The target was an IstB domain-containing ATP-binding protein from Calderihabitans maritimus, possibly a single domain of it.

Target sequence: MGTGKTHLAIALGIRACTEGKTVRFYRCLDLVNFLLESHRQGQLGKAMDALKKADLLIIDEPGFVPLHRDGAALLFNVVAQAYERQSIIVTSNLQFGK

The starting design was an 88-residue minibinder: ESILLIALRAVRDFVEEHPEFRPVARARELPNGTLVVSIRLLRPGEPPDEVPPLELIGSGGNPEFRDEVRRYLPNNTPEDFAAVLARV

The predicted pose of the binder on its target:
């Protein structure tokens, strides 16, 4: 089930590339950890600017992965900055109450 | 589960359905240790540097992704990538 969503997201990325778009794929946890470390170092602005370079950003969470509150906030900031400039695909299996 | 293997299989499936495309891939390491795998799908006659990639970006120091890159893209050549796709 989770690998099917990841495969579909990558397939969409491939089609976007054939249409002339730059696509970047991240594992969600890797991206969040990168953003958290960048924030700790006072480099969050540069990290967010680097994410803006792609036309399509794919953020993959293959399975249940609980996020820290600070990590979730940074992820929402990535989505918010993409407004009107980027497409974002998020494959999520988050569950409430855990 | 291997993200690179999932991506390789997706590329294989795509080119089976769209045989006009020639898939190429390169891996590179950024100065901070981050590995980037760039996959491009080329139409006949398209120069690779004019085709935007799908980039798979690994966290710096992630040994699993580094091992996958070594296993599937050891020489960073188009001939090796075609052989990899044939066996995934």
């Amino acid at each position: 089930m989770g690998t099917g969503k990841t495969h579909l997201a990558i397939a969409l990325g491939i089609r976007a590339c054939t249409e002339g778009k730059t696509v970047r794929f991240y594992r969600c946890l890797d991206l969040v950890n990168f953003l958290l470390e960048s924030h700790r170092q006072g480099q969050l602005g540069k990290a967010m600017d680097a994410l803006k370079k792609a036309d399509l950003l794919i953020i993959d969470e293959p399975g249940f992965v609980p996020l820290h509150r600070d990590g979730a906030a940074l992820l929402f900031n990535v989505v918010a900055q993409a407004y009107e400039r980027q497409s974002i695909i998020v494959t999520s299996n988050l569950q409430f109450g855990k | 589960e291997s993200i690179l293997l999932i991506a390789l299989r997706a590329v294989r499936d795509f080119v089976e359905e769209h045989p006009e495309f020639r898939p190429v891939a390169r891996a590179r390491e950024l100065p901070n240790g981050t590995l980037v795998v760039s996959i491009r799908l080329l139409r006949p006659g398209e120069p690779p540097d004019e085709v935007p990639p799908l980039e798979l970006i690994g966290s710096g120091g992630n040994p699993e992704f580094r091992d996958e890159v070594r296993r599937y893209l050891p020489n960073n050549t188009p001939e090796d990538f075609a052989a990899v796709l044939a066996r995934v």

The site on the target comprised a helix running through Thr6, His7, Ile10, Ile14 and Thr18, a loop from Gly20 to Thr22, and a strand from Val23 to Arg27. The binder laid its first helix against the target helix and paired its third strand with the target strand.

All structures and effects on binding were computed, and none was measured. Each step made one or two substitutions in the template, meaning the best design up to that point, and was compared with it.

## Step 1: position 10

Changing Ala10 to Ser made the modelled interaction much weaker. In the binder's first helix, the alanine had rested against target His7. The variant could not be placed reliably on the target, so its contacts offered no explanation. Serine is more polar and less suited to helices than alanine, and either property may have mattered.

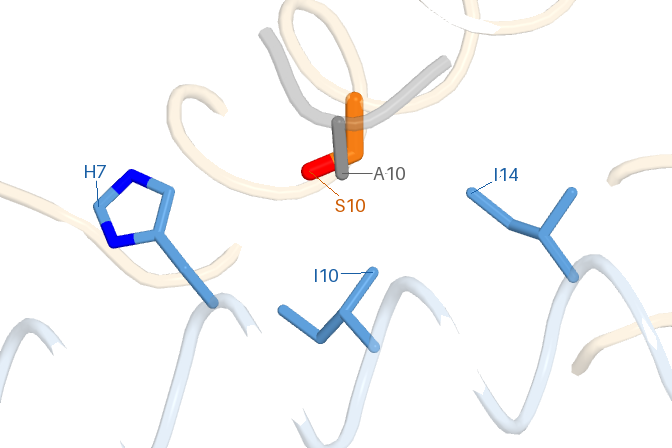
Ala10 to Ser near target His7, Ile10 and Ile14, with the old side chain gray, the new one orange and target residues blue. Each close-up shows one of several predicted models, with close polar atoms joined by dashes; some don't hold up in repeat predictions, and the text doesn't count them.

## Step 2: position 1

With Glu1 to Leu, the modelled interaction weakened. The glutamate at the binder's N-terminus had touched target Thr3 and hydrogen-bonded through its backbone to target Arg27. Removing a negative charge near that arginine may have been unfavorable, but the new pose was too uncertain to tell.

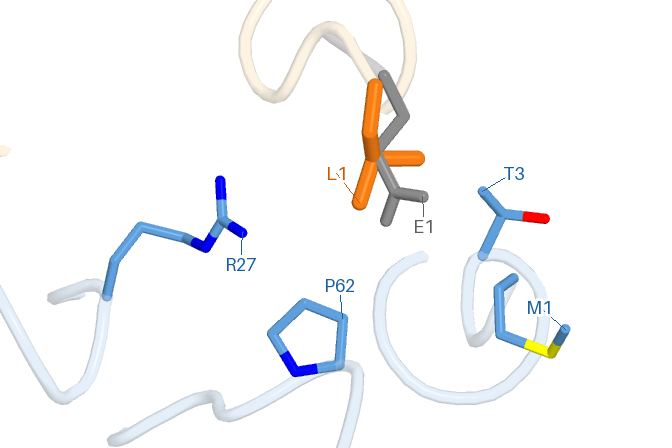
Glu1 to Leu near target Met1, Thr3, Arg27 and Pro62.

## Step 3: position 32

Asn32 to Val gave a much stronger modelled interaction. The asparagine, in a binder loop, had made no lasting contact, whereas valine lay against target Glu37. Elsewhere, binder Phe14 lost contact with target Arg15. A small nonpolar group can pack on the carbon stem of a glutamate, so the gain plausibly came from extending the interface. This variant became the template.

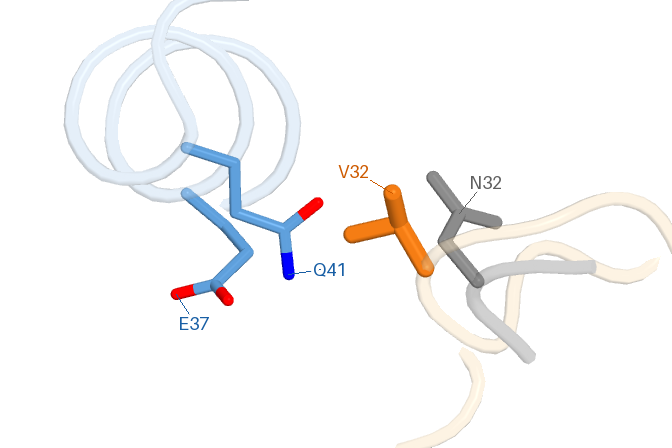
Asn32 to Val near target Glu37 and Gln41, with the old binder laid onto the new pose.

## Step 4: positions 10 and 57

Ala10 to Val, together with Ile57 to Leu, left the modelled interaction about as strong as before. Where alanine had only grazed target Ile10 and Ile14, valine met target His7, Ile10 and Ala11. In the third strand, leucine reproduced isoleucine's packing on target Arg24 and Tyr26 and its backbone hydrogen bond to Phe25. Binder Leu54 also reached target Ile14. The added contacts brought no net benefit, and neither substitution was kept.

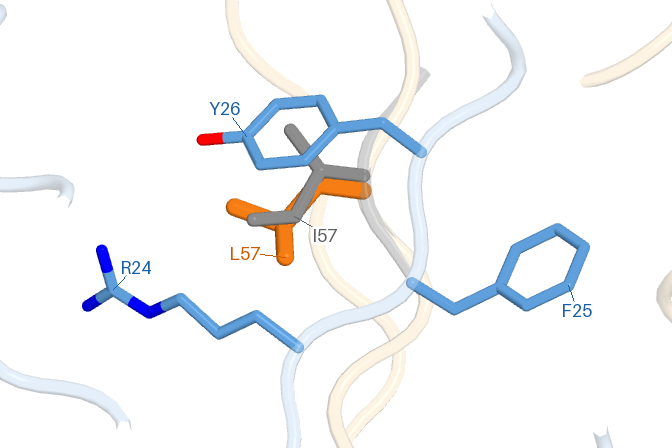
Ile57 to Leu beside target Arg24, Phe25 and Tyr26.

## Step 5: position 57

The modelled interaction grew stronger with Ile57 to Met. Methionine kept the backbone bond and the contacts with target Arg24 and Tyr26, and it also packed against Phe25, although binder Val11 came away from target Ile14. A flexible, unbranched side chain probably followed the surface of this strand more closely. Met57 was carried forward.

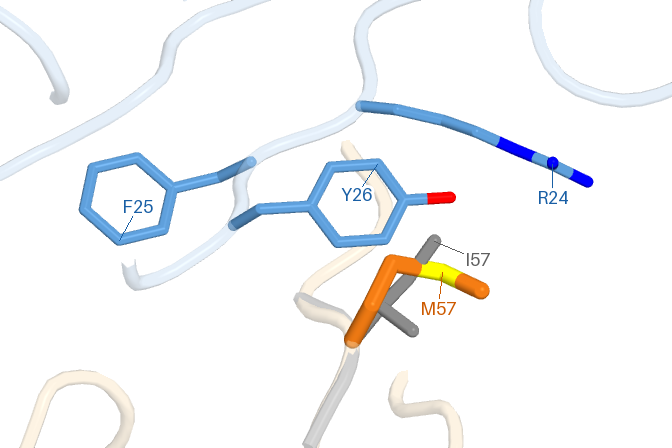
Ile57 to Met beside target Arg24, Phe25 and Tyr26.

## Step 6: positions 18 and 21

Combining His18 to Ile with Phe21 to Glu weakened the modelled interaction sharply. Both sat in the loop after the binder's first helix. Histidine had brushed target Arg15, while isoleucine made no consistent contact. Phenylalanine had covered target Thr18, which glutamate hardly reached. The pose shifted, and that threonine also lost its contact with binder Leu41 and its backbone hydrogen bond from binder Arg43. Disruption around the end of the target helix was a likely cause, though the two substitutions could not be separated.

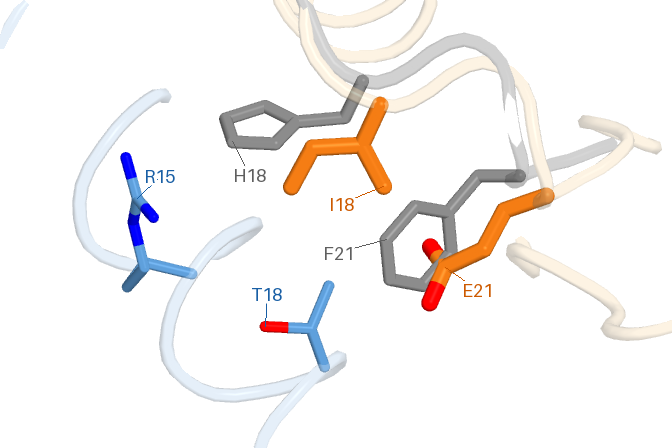
His18 to Ile and Phe21 to Glu near target Arg15 and Thr18.

## Step 7: position 55

Glu55 to Asn produced a weaker modelled interaction. The glutamate, in the third strand, had formed a salt bridge with target Arg24 and backbone hydrogen bonds with Val23 and Phe25. The variant adopted a different pose, with asparagine's backbone bonded to target Val90 instead. In this template, the charge pair may have helped hold the strands together.

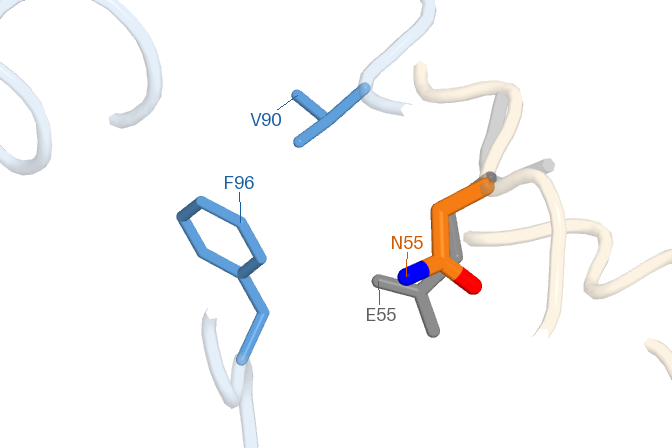
Glu55 to Asn near target Val90 and Phe96, with the old binder laid onto the new pose.

## Step 8: position 47

Pro47 to Asp made no appreciable difference to the modelled interaction. Neither side chain engaged the target from this binder loop, consistent with a position outside the interface. Proline was retained.

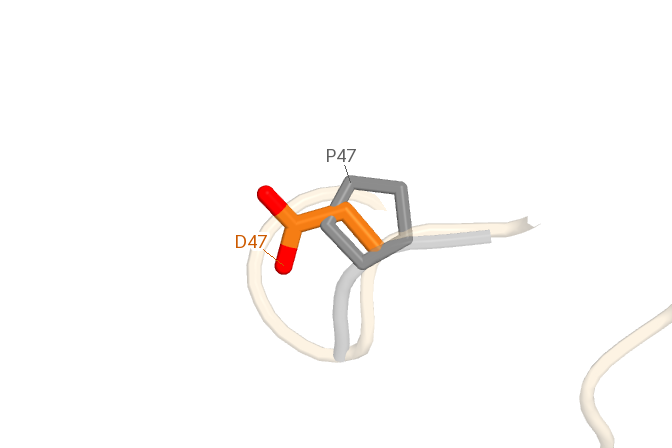
Pro47 to Asp, with no target residue close enough to be drawn.

## Step 9: positions 54 and 55

When Leu54 to Phe was paired with Glu55 to Asn, the modelled interaction strengthened. Leucine had packed only on target Val23. Phenylalanine reached between the target's helix and strand, touching Ile10, Gly13, Ile14, Cys17, Val23 and Phe25. Asparagine gave up the salt bridge but packed on target Arg24, kept the strand pairing and added a hydrogen bond to the Val23 backbone.

Binder Val11 regained target Ile14, and binder Arg28 no longer lay near the like charge of target Arg24. Binder Glu1 lost its bond to target Arg27, and binder Ser59 left target Asp30.

Since Asn55 alone had weakened the modelled interaction, the ring filling this hydrophobic groove was the likelier source of the gain, although Phe54 was never tried alone. Both substitutions entered the template.

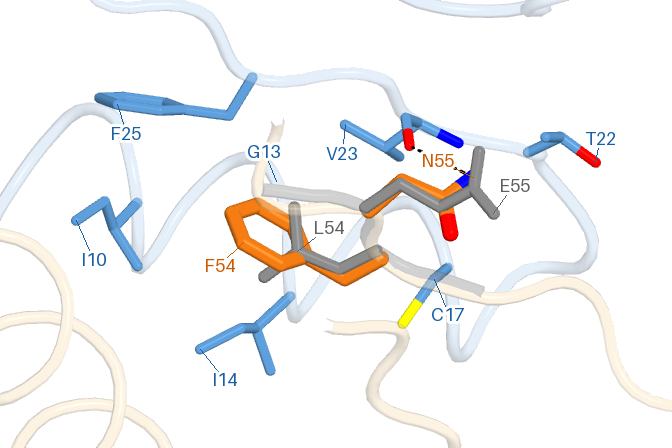
Leu54 to Phe and Glu55 to Asn among target Ile10, Gly13, Ile14, Cys17, Val23 and Phe25.

## Step 10: position 57

Met57 to Phe weakened the modelled interaction. The ring preserved the backbone bond and still lay on target Arg24 and Tyr26, but it lacked methionine's packing against Phe25. A rigid side chain apparently fitted this surface less well, and methionine stayed.

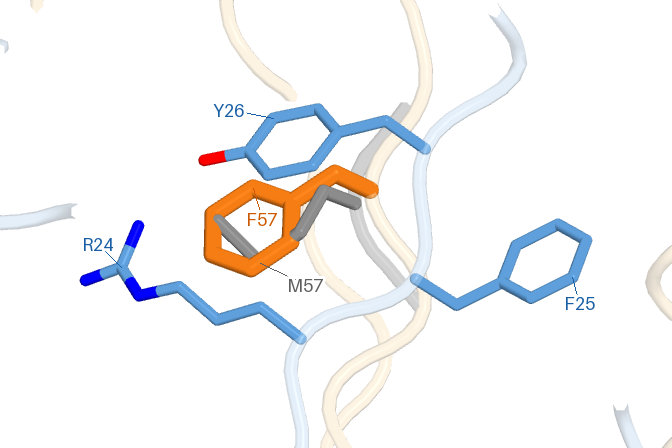
Met57 to Phe beside target Arg24, Phe25 and Tyr26.

## Step 11: positions 10 and 57

The pair Ala10 to Thr and Met57 to Tyr made the modelled interaction weaker, and the pose moved. Alanine had lightly touched target His7, Ile10 and Ile14, while threonine met Ala11 and Leu12. Tyrosine left the Arg24 to Tyr26 stretch for target Val79, Ile88 and Val90, forming a backbone bond with Ile88. Binder Phe54 lost target Cys17. A hydroxyl at position 10 and a ring at 57 had each fared poorly before, so either could have contributed.

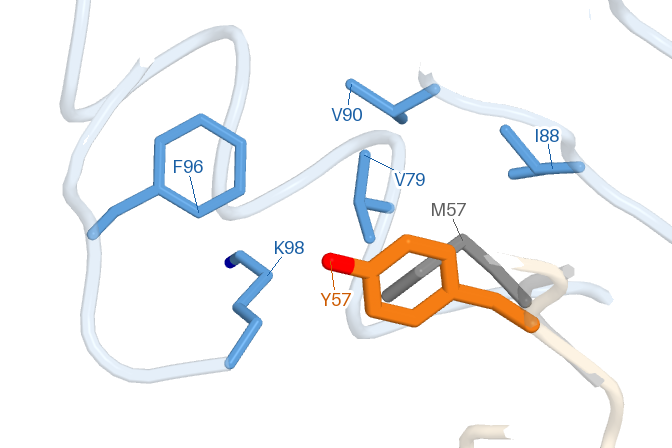
Met57 to Tyr near target Val79, Ile88 and Val90, with the old binder laid onto the new pose.

## Step 12: position 3

After Ile3 to Val, the modelled interaction was essentially unchanged. From the start of the first helix, the shorter side chain still reached target Phe25 and Arg27 but no longer Ile10. Binder Phe54 again lost target Cys17. These small losses seemed tolerable, and the template stood.

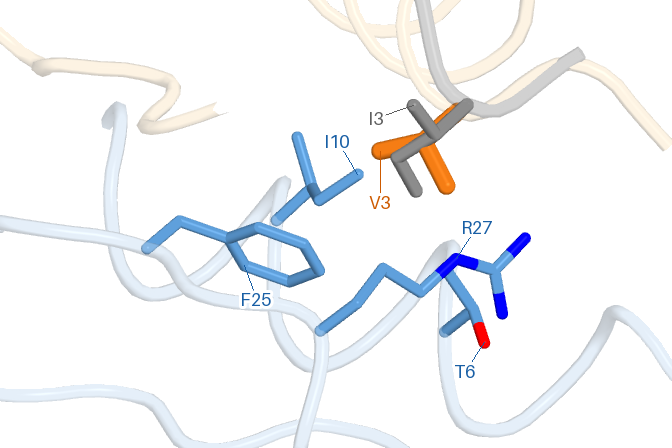
Ile3 to Val near target Thr6, Ile10, Phe25 and Arg27.

## Step 13: positions 41 and 52

Leu41 to Ile with Pro52 to Glu left the modelled interaction far weaker. In the second strand, isoleucine touched target Ile14 and Thr18 as leucine had. Just before the third strand, glutamate kept proline's contacts with target Gly20, Lys21 and Thr22 and added a hydrogen bond to Thr22. Binder Phe21 lost target Thr18, but the contacts hardly explained so large a drop. Loss of proline's rigidity or altered packing at position 41 may have been involved.

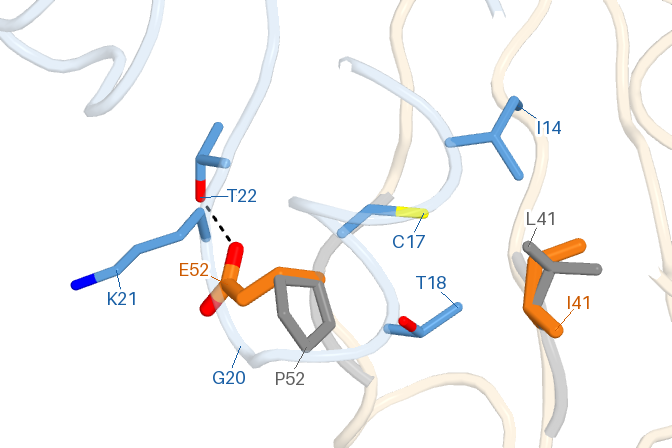
Leu41 to Ile and Pro52 to Glu near target Ile14, Thr18, Gly20, Lys21 and Thr22.

## Step 14: position 18

A much weaker modelled interaction followed His18 to Trp. Tryptophan only skimmed target Arg15, as histidine had. Binder Phe54 lost target Cys17, but that had happened without penalty in step 12, so the contacts did not account for the result. Histidine may have supported the shape of the binder's own loop.

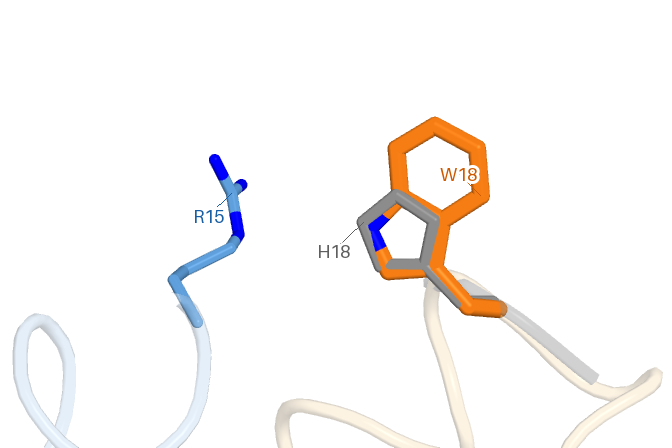
His18 to Trp near target Arg15.

## Step 15: position 3

The modelled interaction held roughly level with Ile3 to Tyr. Tyrosine kept target Phe25 and Arg27, exchanged Ile10 for Thr6 and Asp60, and hydrogen-bonded to the aspartate. Meanwhile, binder Ile6 lost target Thr6 and binder Ala7 lost target Ile10. Gains and losses may have cancelled, and isoleucine was kept.

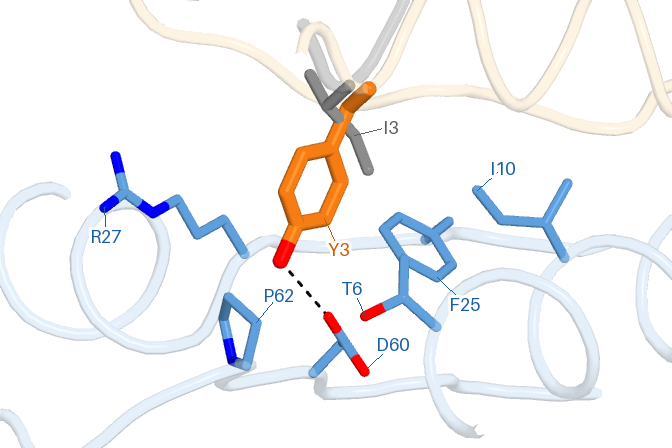
Ile3 to Tyr near target Thr6, Ile10, Phe25, Arg27 and Asp60.

## Step 16: position 6

Ile6 to Leu had little effect on the modelled interaction. From the first helix, isoleucine had packed on target Thr3, Thr6, His7 and Ile10, whereas leucine merely brushed Thr6 and Ile10. Binder Ala7 also lost target Ile10. Close packing here seemed to contribute little, and the substitution was not adopted.

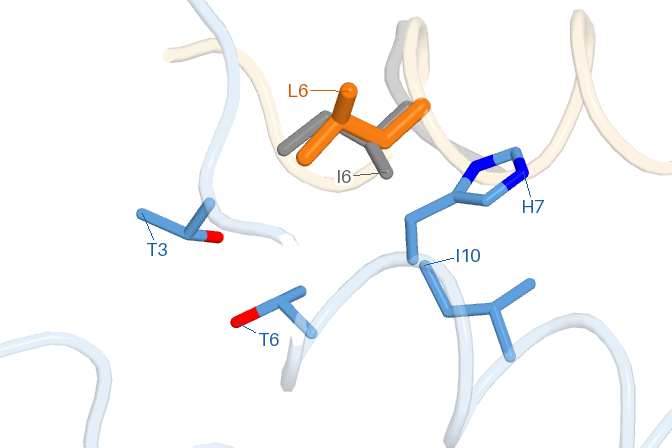
Ile6 to Leu near target Thr3, Thr6, His7 and Ile10.

## Step 17: position 57

Met57 to Val made the modelled interaction considerably weaker. Valine kept the backbone bond to target Phe25, but of methionine's packing partners it held only Tyr26, losing Arg24 and Phe25. It was probably too short to span the strand's surface.

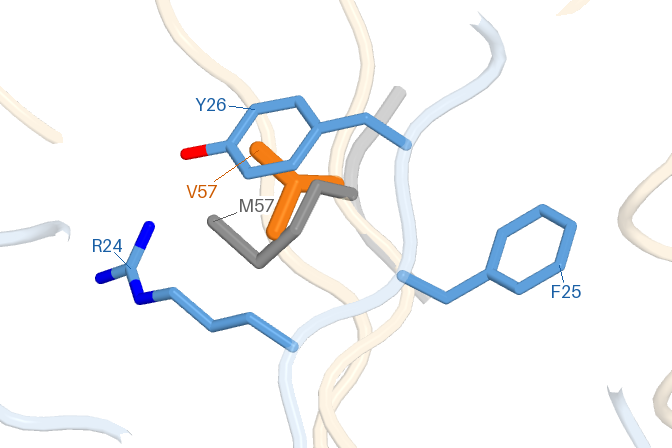
Met57 to Val beside target Arg24, Phe25 and Tyr26.

## Final design

The best design came from step 9 and carried Asn32 to Val, Leu54 to Phe, Glu55 to Asn and Ile57 to Met. Its modelled interaction was much stronger than that of the starting design, and its interface was predicted with confidence.

Final sequence: ESILLIALRAVRDFVEEHPEFRPVARARELPVGTLVVSIRLLRPGEPPDEVPPFNLMGSGGNPEFRDEVRRYLPNNTPEDFAAVLARV

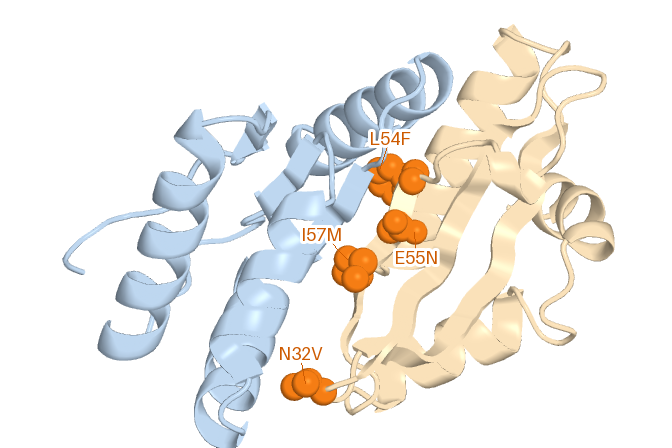
The final complex, with the target pale blue, the binder pale orange and side chains that differ from the start as orange spheres.

## What the predictions favored

The predictions favored a binder strand paired through its backbone with target Val23 and Phe25. On that strand, they favored an aromatic ring at position 54, in the groove lined by target Ile10, Ile14, Cys17, Val23 and Phe25. Position 57 did best with long, flexible methionine across target Arg24 to Tyr26, while phenylalanine and especially valine fared worse. Neutral asparagine served at 55 alongside Phe54, but with Leu54 the salt-bridging glutamate was preferred.

Beyond the strand, a small nonpolar valine at binder position 32 was favored, ending up against target Phe34 and Glu37. Binder Val11, Phe14, Phe21 and Leu41 provided hydrophobic cover around target Ile14 and Thr18, with binder Arg43 bonded to the threonine's backbone. Binder positions 3, 6 and 47 tolerated the changes tried.

The predictions argued against serine at binder position 10, leucine at 1 and tryptophan at 18. They also disfavored the paired changes at 18 and 21, at 41 and 52, and the pairing of Thr10 with Tyr57, although individual responsibility there remained unresolved.